The site on this target poses a mixed chemical problem. Its helices offer small nonpolar side chains (Ala36, Ala40, Ala41, Ala44) beside the positive charges of Lys31 and Lys37, with the aromatic ring of Phe39 close by. A strand, Val52 to Ser55, adds backbone that can hydrogen-bond, and polar loop residues such as Gln26, Asn27 and Ser56 lie near it. A binder has to satisfy charge, grease and backbone at once.

The target is a ferredoxin-like protein from Cyanobacteriota, and the binder is a nanobody, whose three variable loops (CDR1 to CDR3) make most of the contacts. Structures and binding outcomes alike are computed by a model that judges predicted interfaces; nothing here is measured. Residues are numbered sequentially along each chain, not by an antibody scheme.

Target sequence: MSNITQPSNFPIIDQPSSSRCVRVCQNRTCKKQGAAKVFAAFTALPIPDVTVTASSCLGQCGNGPMVLVLPDMVWYSGVKPHEVSLLIENHLLGGQRVKQMLYYRFHPQK

Starting binder, the first reference: QVQLVESGGGLVQPGGSLRLSCAASGFTIDDASVGWYRQAPGKQRELVARFAAYVPSYYADSVKGRFTISGDNAKNTVYLQMNSLKPEDTAVYYCNAQVAGEDYFGGAEDYWGQGTQVTVSS

Here is the predicted structure of the unmutated complex.
Amino acid sequence: MSNITQPSNFPIIDQPSSSRCVRVCQNRTCKKQGAAKVFAAFTALPIPDVTVTASSCLGQCGNGPMVLVLPDMVWYSGVKPHEVSLLIENHLLGGQRVKQMLYYRFHPQK
Amino acid sequence: QVQLVESGGGLVQPGGSLRLSCAASGFTIDDASVGWYRQAPGKQRELVARFAAYVPSYYADSVKGRFTISGDNAKNTVYLQMNSLKPEDTAVYYCNAQVAGEDYFGGAEDYWGQGTQVTVSS
């Protein structure tokens, strides 16, 4: 359960129009790899129509920080905080997956 | 518990400068995003600038080139340097922090300061 009280007079996440979601793993293993900084980077840059959520284990511990983009079902692995801008600009704003960051297990490349 | 303490607001003439501070406790700013919002009477609250370590800061178009947001990890404080102030910058300025929830599903946990008044007037 969240330790934050009810939203103040300025609710941030009461807009029901978000159709896409970015899940950032905050499991202990991912946090040791910098996942809190990855989450912070996603929340620092406005992304229209996208909700950024913290997630518990996504089942892929050891390959983190793990990022899952929904509804596209696109997995990124080993995401570094400074790489978040690339994901936002190319995938979330530009509609093109960042191929070099794709999680090989779920997105095999040639 | 998480707290945000704002300071640095005040009355200033057009063309002047102010530096707002948002001192954070209960989390490290290196692991969070921290931003400044403003709201003038009768207007919608707007995002002014947002900071997180390791990515470029965001600025609203109306303040680009005049305002600079920065962080000081040693003091756990985020600053908004406001230069070339205009009467339309008059507003209550609020600090906001978004911090990943501990061990739970959900979005960012939002924390707000109480606001500091900035008045730009002859």

In the starting model, binder Asp30 and Asp31 (CDR1) form salt bridges with target Lys37. Binder Arg50, Ala52, Tyr54, Val55 and Tyr58 (CDR2) lie along the helices and the loop after them. CDR3 reaches Phe39 and the strand, where Gly106 pairs backbone to backbone with target Ala54.

## Trial 1: positions 50, 56 and 104

Histidine in place of Arg50, leucine in place of Pro56 and phenylalanine in place of Tyr104 are together expected to weaken binding greatly. The reference stays. In it, Arg50 packs against target Ala44, while Pro56 lightly meets Leu45 and Ser85, and Tyr104 lightly meets Ala54. The variant yields no reliable model, so its contacts cannot be read. Arg50 has the firmest contact of the three, and histidine is shorter and less strongly charged, which may matter; the trial cannot separate the replacements.

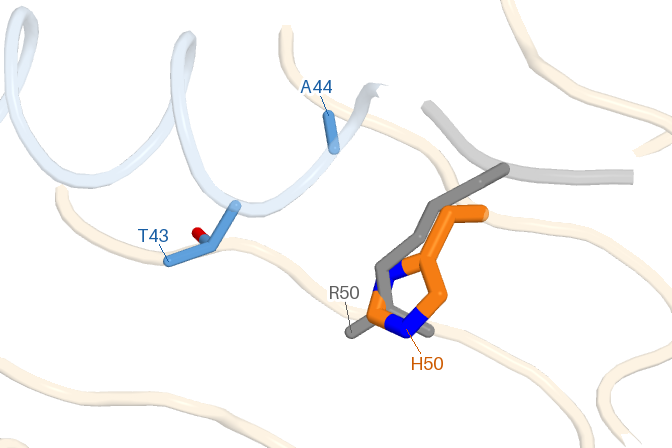
Histidine in place of binder Arg50, near target Thr43 and Ala44; the old side chain is gray, the new one orange and the target's residues blue. Here and below, any dashes link polar atoms that lie close in one sampled model; some don't hold up in repeat predictions, and the text doesn't count them.

## Trial 2: positions 108 and 109

The variant with proline in place of Ala108 and threonine in place of Glu109 looks like a better binder than the reference, by prediction, and becomes the new reference. Both residues sit late in CDR3. Ala108 packs on target Phe39; Pro108 keeps that contact and adds Thr43. Position 109 has no steady target contact before or after. Nearby, Phe105 now packs on Ala54, while Ser33 and Ala52 lose Ala40. Proline's larger nonpolar surface probably suits Phe39, though the pair was tested together.

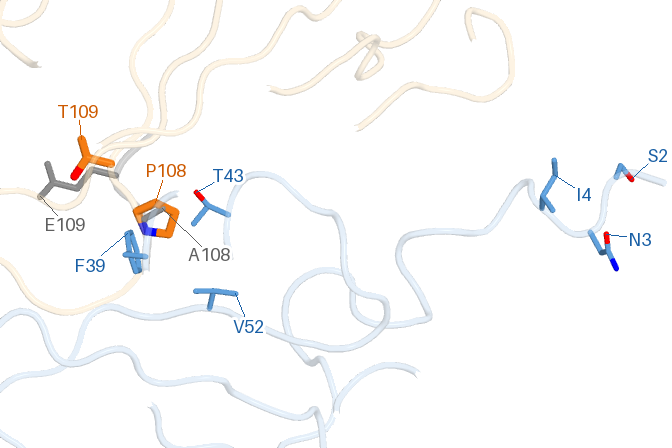
Proline in place of binder Ala108 and threonine in place of Glu109, with target Phe39 and Thr43 among the residues drawn.

## Trial 3: positions 101 and 105

Proline in place of Gly101 and tyrosine in place of Phe105, and predicted binding to the target: the direction is upward, by a large step. This variant becomes the reference. Both positions are in CDR3. Gly101 gives up a hydrogen bond from its backbone to target Lys31, and Pro101 packs on Ala54 instead. Phe105 already lies against Ala54, Ser55 and Ser56; Tyr105 keeps all three and adds a hydrogen bond to Asn27. A plausible reading is that the tyrosine's hydroxyl satisfies a polar neighbor at no cost in packing, but the share owed to Pro101 is unknown.

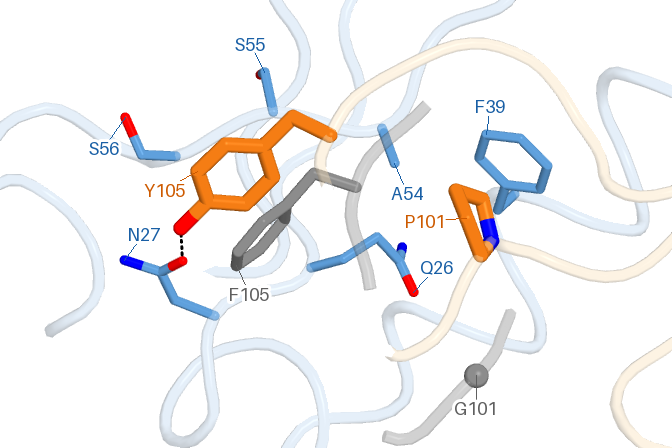
Tyrosine in place of binder Phe105 and proline in place of Gly101, beside target Asn27, Ala54, Ser55 and Ser56.

## Trial 4: positions 33 and 99

Threonine replaces Ser33 in CDR1, and alanine replaces Val99 in CDR3. Predicted affinity for the target: worsened. The reference is kept. Ser33 hydrogen-bonds to target Thr43 and packs on Ala44; Thr33 does both and also hydrogen-bonds to the backbone of Ala40. Residue 99 touches Phe39 only lightly in either form. Elsewhere, Tyr105 gains Gln26 and Pro108 loses Thr43. These contacts do not account for the decline: on paper, the threonine gains a bond.

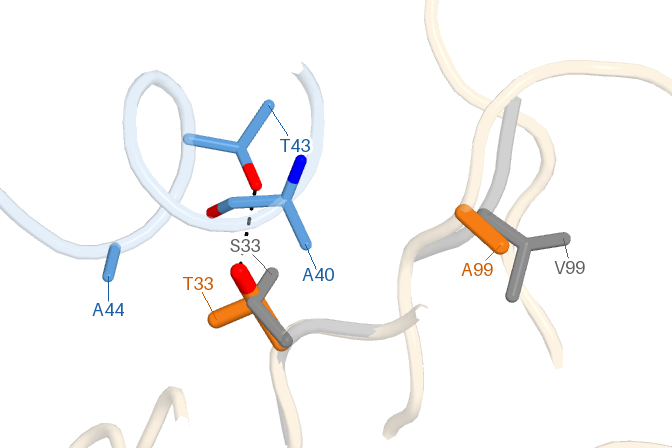
Threonine in place of binder Ser33 and alanine in place of Val99, with target Ala40, Thr43 and Ala44.

## Trial 5: positions 57 and 105

Glycine in place of Ser57 and aspartate in place of Tyr105 are expected to weaken binding, so the reference stands. Residue 57, in CDR2, has no steady target contact either way. At 105 the chemistry changes completely. The tyrosine's hydrogen bond to Asn27 and its packing on Ala54 and Ser56 give way to a salt bridge with target Arg23 and hydrogen bonds to the side chain and backbone of Ser56; contact with Ser55 remains. The likely inference is that these polar gains do not repay the lost aromatic surface.

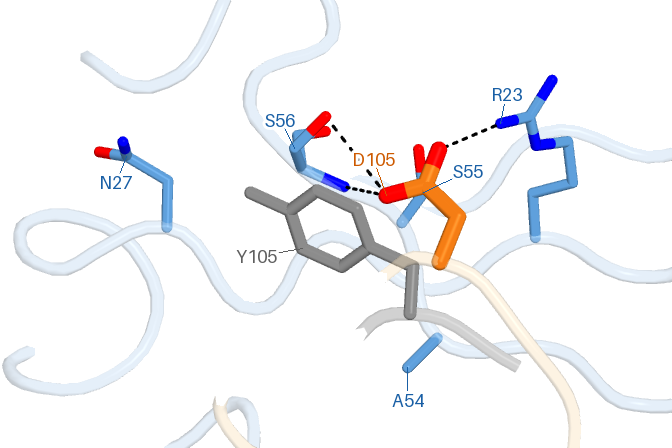
Aspartate in place of binder Tyr105, near target Arg23, Asn27, Ala54, Ser55 and Ser56.

## Trial 6: positions 50 and 57

The variant with glutamate in place of Arg50 and aspartate in place of Ser57 looks, in the model, like a far worse binder than the reference, which remains. Both positions are in CDR2. In the reference, Arg50 hydrogen-bonds to the backbone of target Thr43 and packs on Ala44, whereas Ser57 touches nothing steadily. No dependable model of the variant emerges, so the new contacts are unknown. Glutamate reverses arginine's charge, which may be the problem, but the second new acid cannot be excluded.

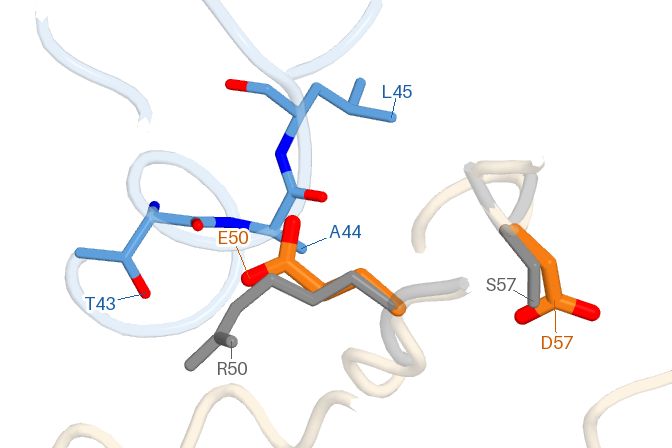
Glutamate in place of binder Arg50 and aspartate in place of Ser57, laid onto the earlier design's pose, with target Thr43, Ala44 and Leu45.

## Trial 7: positions 30 and 105

Glutamine in place of Asp30 and arginine in place of Tyr105, and predicted binding to the target: the direction is downward. The reference does not change. Asp30, in CDR1, holds a salt bridge with target Lys37; Gln30 only grazes that lysine. Tyr105 loses its hydrogen bond to Asn27 and its broad packing, leaving Arg105 in light contact with Ala54 and Ser56. Glutamine has no charge to pair with lysine, which probably contributes, but both positions lose contacts and the blame cannot be divided.

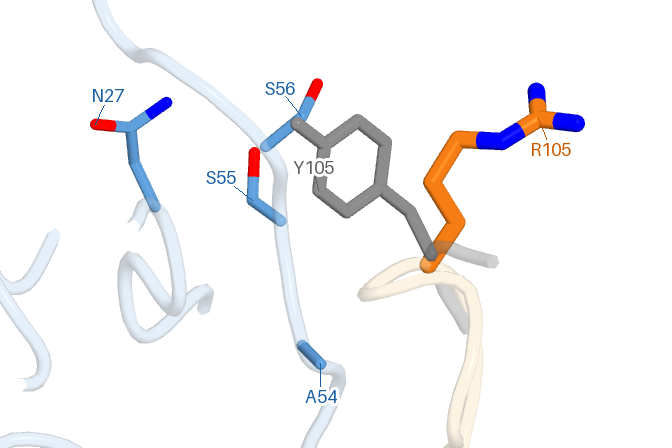
Arginine in place of binder Tyr105, with target Asn27, Ala54, Ser55 and Ser56.

## Trial 8: positions 31, 108 and 110

Glutamine replaces Asp31 in CDR1, and in late CDR3 serine replaces Pro108 and valine replaces Asp110. Predicted affinity for the target: worsened. The reference is retained. Asp31 packs on target Ala36 and forms a salt bridge with Lys37; Gln31 packs on both without the salt bridge. Ser108 only lightly meets Phe39, where Pro108 packs on Phe39 and Thr43. Residue 110 is peripheral in both forms. The binder also shifts: Pro101 gains a backbone hydrogen bond to Lys31, but Tyr105 loses Ala54 and Ser55. Loss of charge at 31 and of nonpolar surface at 108 may both contribute.

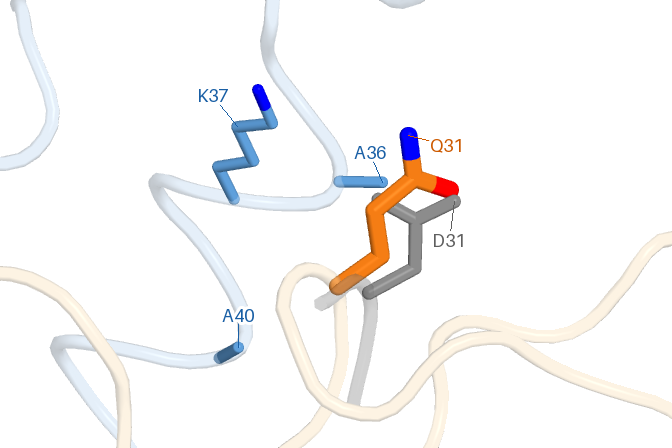
Glutamine in place of binder Asp31, near target Ala36, Lys37 and Ala40.

## Trial 9: positions 31, 58 and 108

Methionine in place of Asp31, isoleucine in place of Tyr58 and methionine in place of Pro108 are expected to weaken binding by a wide margin. The reference holds. It has Asp31 on target Ala36 and Lys37, Tyr58 (CDR2) packed on Pro46, and Pro108 packed on Phe39 and Thr43. The variant gives no trustworthy model to compare. Methionine cannot make a salt bridge with Lys37, a possible cause, but three contact residues change at once.

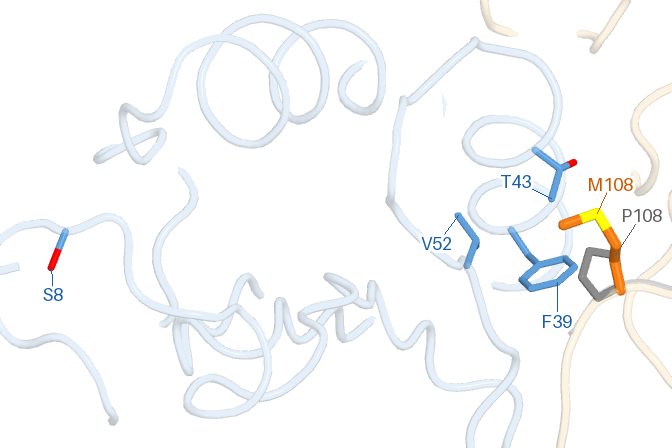
Methionine in place of binder Pro108, with target Phe39, Thr43 and Val52 among the residues drawn.

## Trial 10: positions 30 and 100

The variant with asparagine in place of Asp30 and threonine in place of Ala100 looks like a far worse binder than the reference, by prediction, and is not carried forward. Asn30 keeps only a light touch on target Lys37 where Asp30 has a salt bridge. Ala100, in CDR3, packs on Gln26 and Phe39; Thr100 spreads into faint contacts with Gln26, Lys31, Phe39 and Ala54. The binder shifts, losing Arg50's bond to the Thr43 backbone and Pro101's packing on Ala54, despite new contacts by Ser33 and Ala52 with Ala40 and by Tyr105 with Gln26. The missing charge at 30 is one likely factor; the larger residue at 100 may be another.

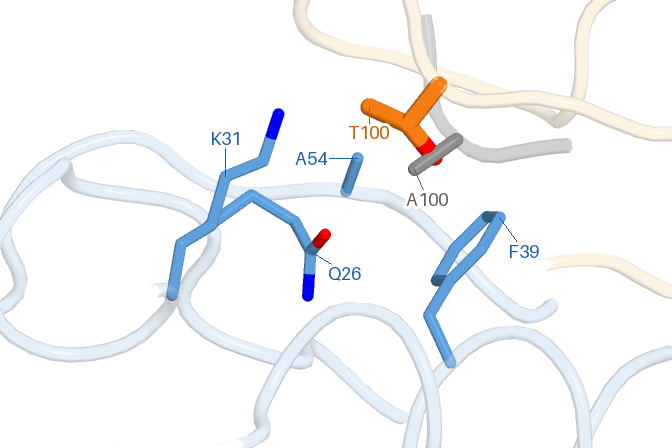
Threonine in place of binder Ala100, beside target Gln26, Lys31, Phe39 and Ala54.

## Trial 11: positions 55 and 106

Alanine in place of Val55 and tyrosine in place of Gly106, and predicted binding to the target: the direction is downward. The reference stays in place. Ala55, in CDR2, still packs on target Ala41. Gly106, in CDR3, loses its backbone pairing with Ala54, and Tyr106 merely brushes Ser56. As the binder shifts, Tyr105 loses its packing on Ala54, Ser55 and Ser56. New contacts appear from Ser33 to Ala40, Leu47 to Pro46 and Tyr58 to Leu45. The losses along the strand probably outweigh them, though the smaller residue at 55 may also play a part.

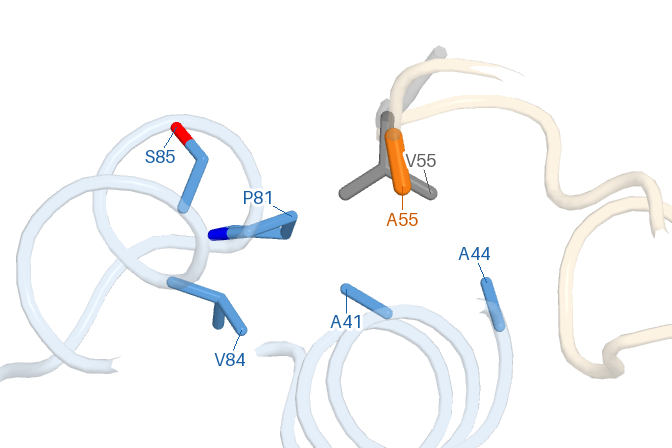
Alanine in place of binder Val55, near target Ala41, Ala44, Pro81, Val84 and Ser85.

## Trial 12: positions 50 and 98

Phenylalanine replaces Arg50 in CDR2, and leucine replaces Gln98 at the start of CDR3. Predicted affinity for the target: much worsened. The reference is unchanged. There, Arg50 packs on target Ala44 and bonds to the Thr43 backbone, and Gln98 packs on Thr43. The variant has no reliable model. Phenylalanine, like the histidine and glutamate tried before it, lacks arginine's long, positively charged chain, which may be what position 50 needs; the change at 98 clouds the test.

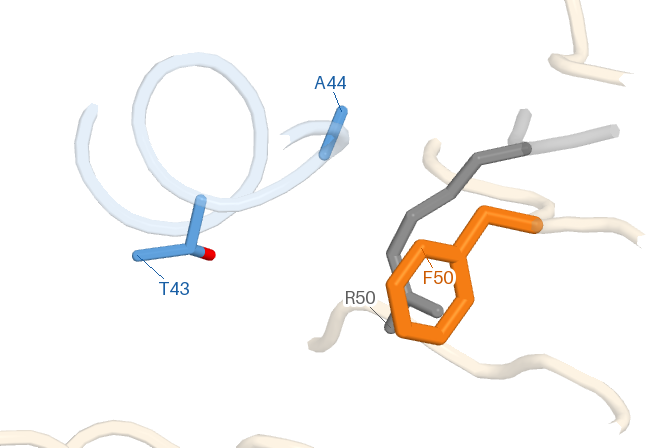
Phenylalanine in place of binder Arg50, with target Thr43 and Ala44.

## Trial 13: positions 98 and 110

Lysine in place of Gln98 and glutamate in place of Asp110 are expected to leave binding about as it is, and the reference is kept. Lys98 packs on target Thr43 as Gln98 does. Asp110 has light contacts with Thr5, Gln6 and Pro7, and Glu110 has none that are steady. Pro101 gains Phe39, while Arg50 loses its bond to the Thr43 backbone and Tyr105 loses Ala54. The even result suggests that the Arg50 bond is not indispensable.

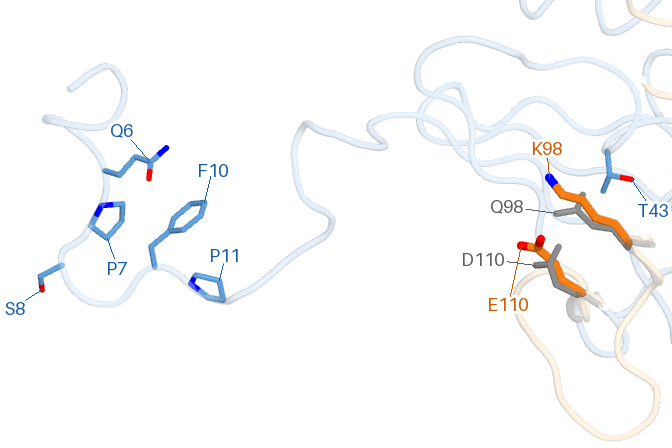
Lysine in place of binder Gln98 and glutamate in place of Asp110, with target Thr43, Gln6 and Pro7 among the residues drawn.

## Trial 14: positions 32, 105 and 106

The variant with tyrosine in place of Ala32, phenylalanine in place of Tyr105 and leucine in place of Gly106 looks, in the model, like a worse binder than the reference, which stands. Tyr32, in CDR1, touches target Ala40 as lightly as Ala32 does. Leu106 keeps the backbone pairing with Ala54, and Phe105 gains one there, but the packing of residue 105 and its bond to Asn27 disappear. Pro101 gains Phe39, and Tyr104 gains Gln26 and Ser55. Asp30 loses its salt bridge with Lys37, and Asp31 its packing on Ala36. Phenylalanine has no hydroxyl to bond with Asn27, a probable part of the decline.

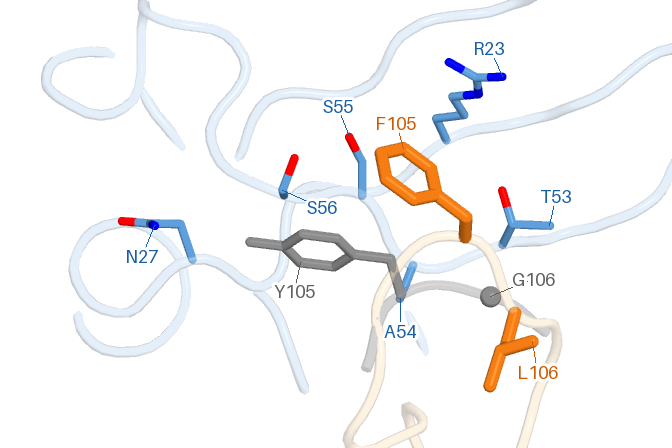
Phenylalanine in place of binder Tyr105 and leucine in place of Gly106, near target Asn27, Ala54, Ser55 and Ser56.

## Trial 15: positions 31 and 54

Glutamate in place of Asp31 and leucine in place of Tyr54, and predicted binding to the target: the direction is steeply downward. The reference remains. Glu31 packs on target Ala36 and Lys37 but forms no salt bridge. Leu54, in CDR2, keeps Pro81 and loses Lys37. Ala52 gains Ala40, and Tyr105 loses Ala54. Glutamate carries the same charge as aspartate on a longer side chain, so length may matter at 31 as well as charge; the loss of the aromatic ring at 54 may count too.

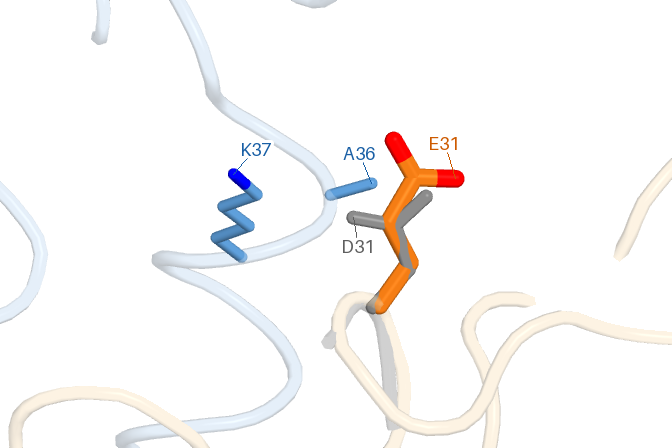
Glutamate in place of binder Asp31, with target Ala36 and Lys37.

## Trial 16: positions 30 and 57

Glycine replaces Asp30 in CDR1, and tryptophan replaces Ser57 in CDR2. Predicted affinity for the target: much worsened. The reference is not replaced. Asp30 has its salt bridge with target Lys37, while Ser57 has no steady contact. No dependable model of the variant is available. Glycine has no side chain with which to reach Lys37, a likely handicap, but the bulky tryptophan could equally be at fault.

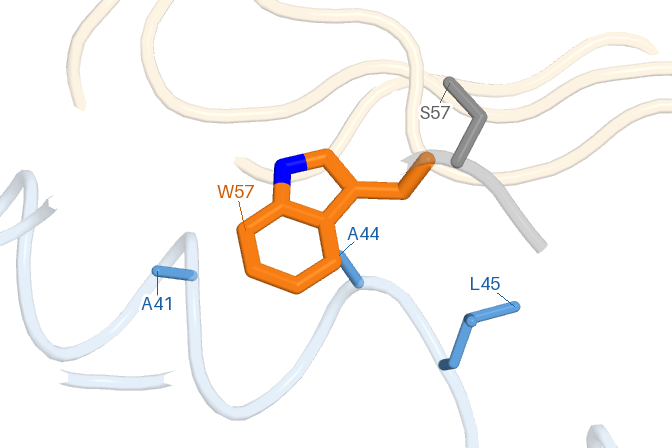
Tryptophan in place of binder Ser57, near target Ala41, Ala44 and Leu45.

## Trial 17: positions 98, 109 and 110

Leucine in place of Gln98, glutamate in place of Thr109 and glutamate in place of Asp110 are together expected to improve binding, and the variant becomes the reference. Leu98 packs on target Thr43, as Gln98 does. Residue 109 still has no steady contact, and Glu110 lightly meets Ile12. Arg50 loses its bond to the Thr43 backbone, and Pro108 loses Thr43. The listed contacts therefore do not explain the gain. Leucine's nonpolar side chain may suit its place better than glutamine's, but no trial isolates it.

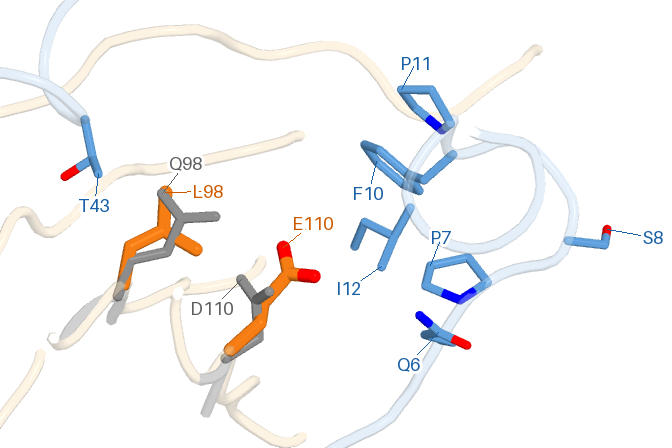
Leucine in place of binder Gln98 and glutamate in place of Asp110, with target Thr43 and Ile12 among the residues drawn.

## The best design

The variant from Trial 17 is the overall best, and is predicted to bind far better than the starting design. It differs from the start at five positions: Leu98, Pro101, Tyr105, Pro108 and Glu110. Position 109 is back to its original glutamate.

Best binder: QVQLVESGGGLVQPGGSLRLSCAASGFTIDDASVGWYRQAPGKQRELVARFAAYVPSYYADSVKGRFTISGDNAKNTVYLQMNSLKPEDTAVYYCNALVAPEDYYGGPEEYWGQGTQVTVSS

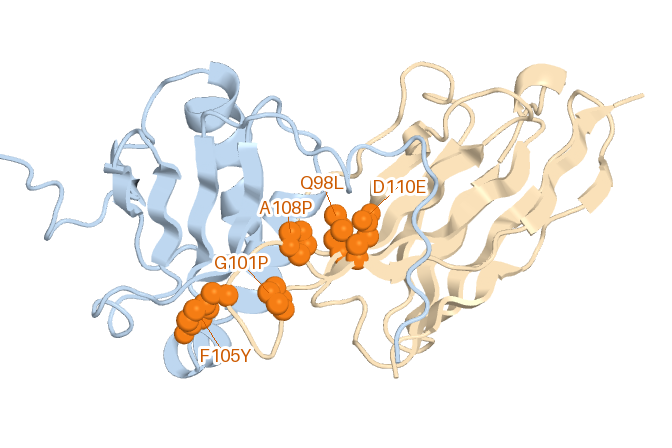
The whole complex, with the target in pale blue, the binder in pale orange and the side chains that differ from the start as orange spheres.

## What this target wants from a binder

The predictions favor aspartate at binder positions 30 and 31, facing target Lys37. Neutral replacements at either position, and the longer glutamate at 31, all appear in weaker variants, though always alongside other changes. Arginine is favored at 50: histidine, glutamate and phenylalanine each coincide with a large predicted loss and no reliable model.

Against the strand and its neighboring loop, the predictions favor tyrosine at 105, which combines aromatic packing with a hydrogen bond to Asn27. Aspartate, arginine and phenylalanine there all accompany declines. Glycine is favored at 106, where both tyrosine and leucine come with losses, even though leucine keeps the backbone pairing.

Compact nonpolar residues suit the rest of CDR3: alanine at 100 and proline at 108 against Phe39, and proline at 101 against Ala54. Leucine at 98 appears in the best design, but its own contribution is unproven. In CDR2, tyrosine at 54 and 58 and valine at 55 are best kept, on the evidence of one combined trial each.

What to avoid is trading the charge facing Lys37 for a neutral group, or the aromatic ring at 105 for a charged one. Contact lists also have limits: threonine at 33 gains a hydrogen bond in a variant predicted to be worse, and the last improvement comes without any clear gain in contacts.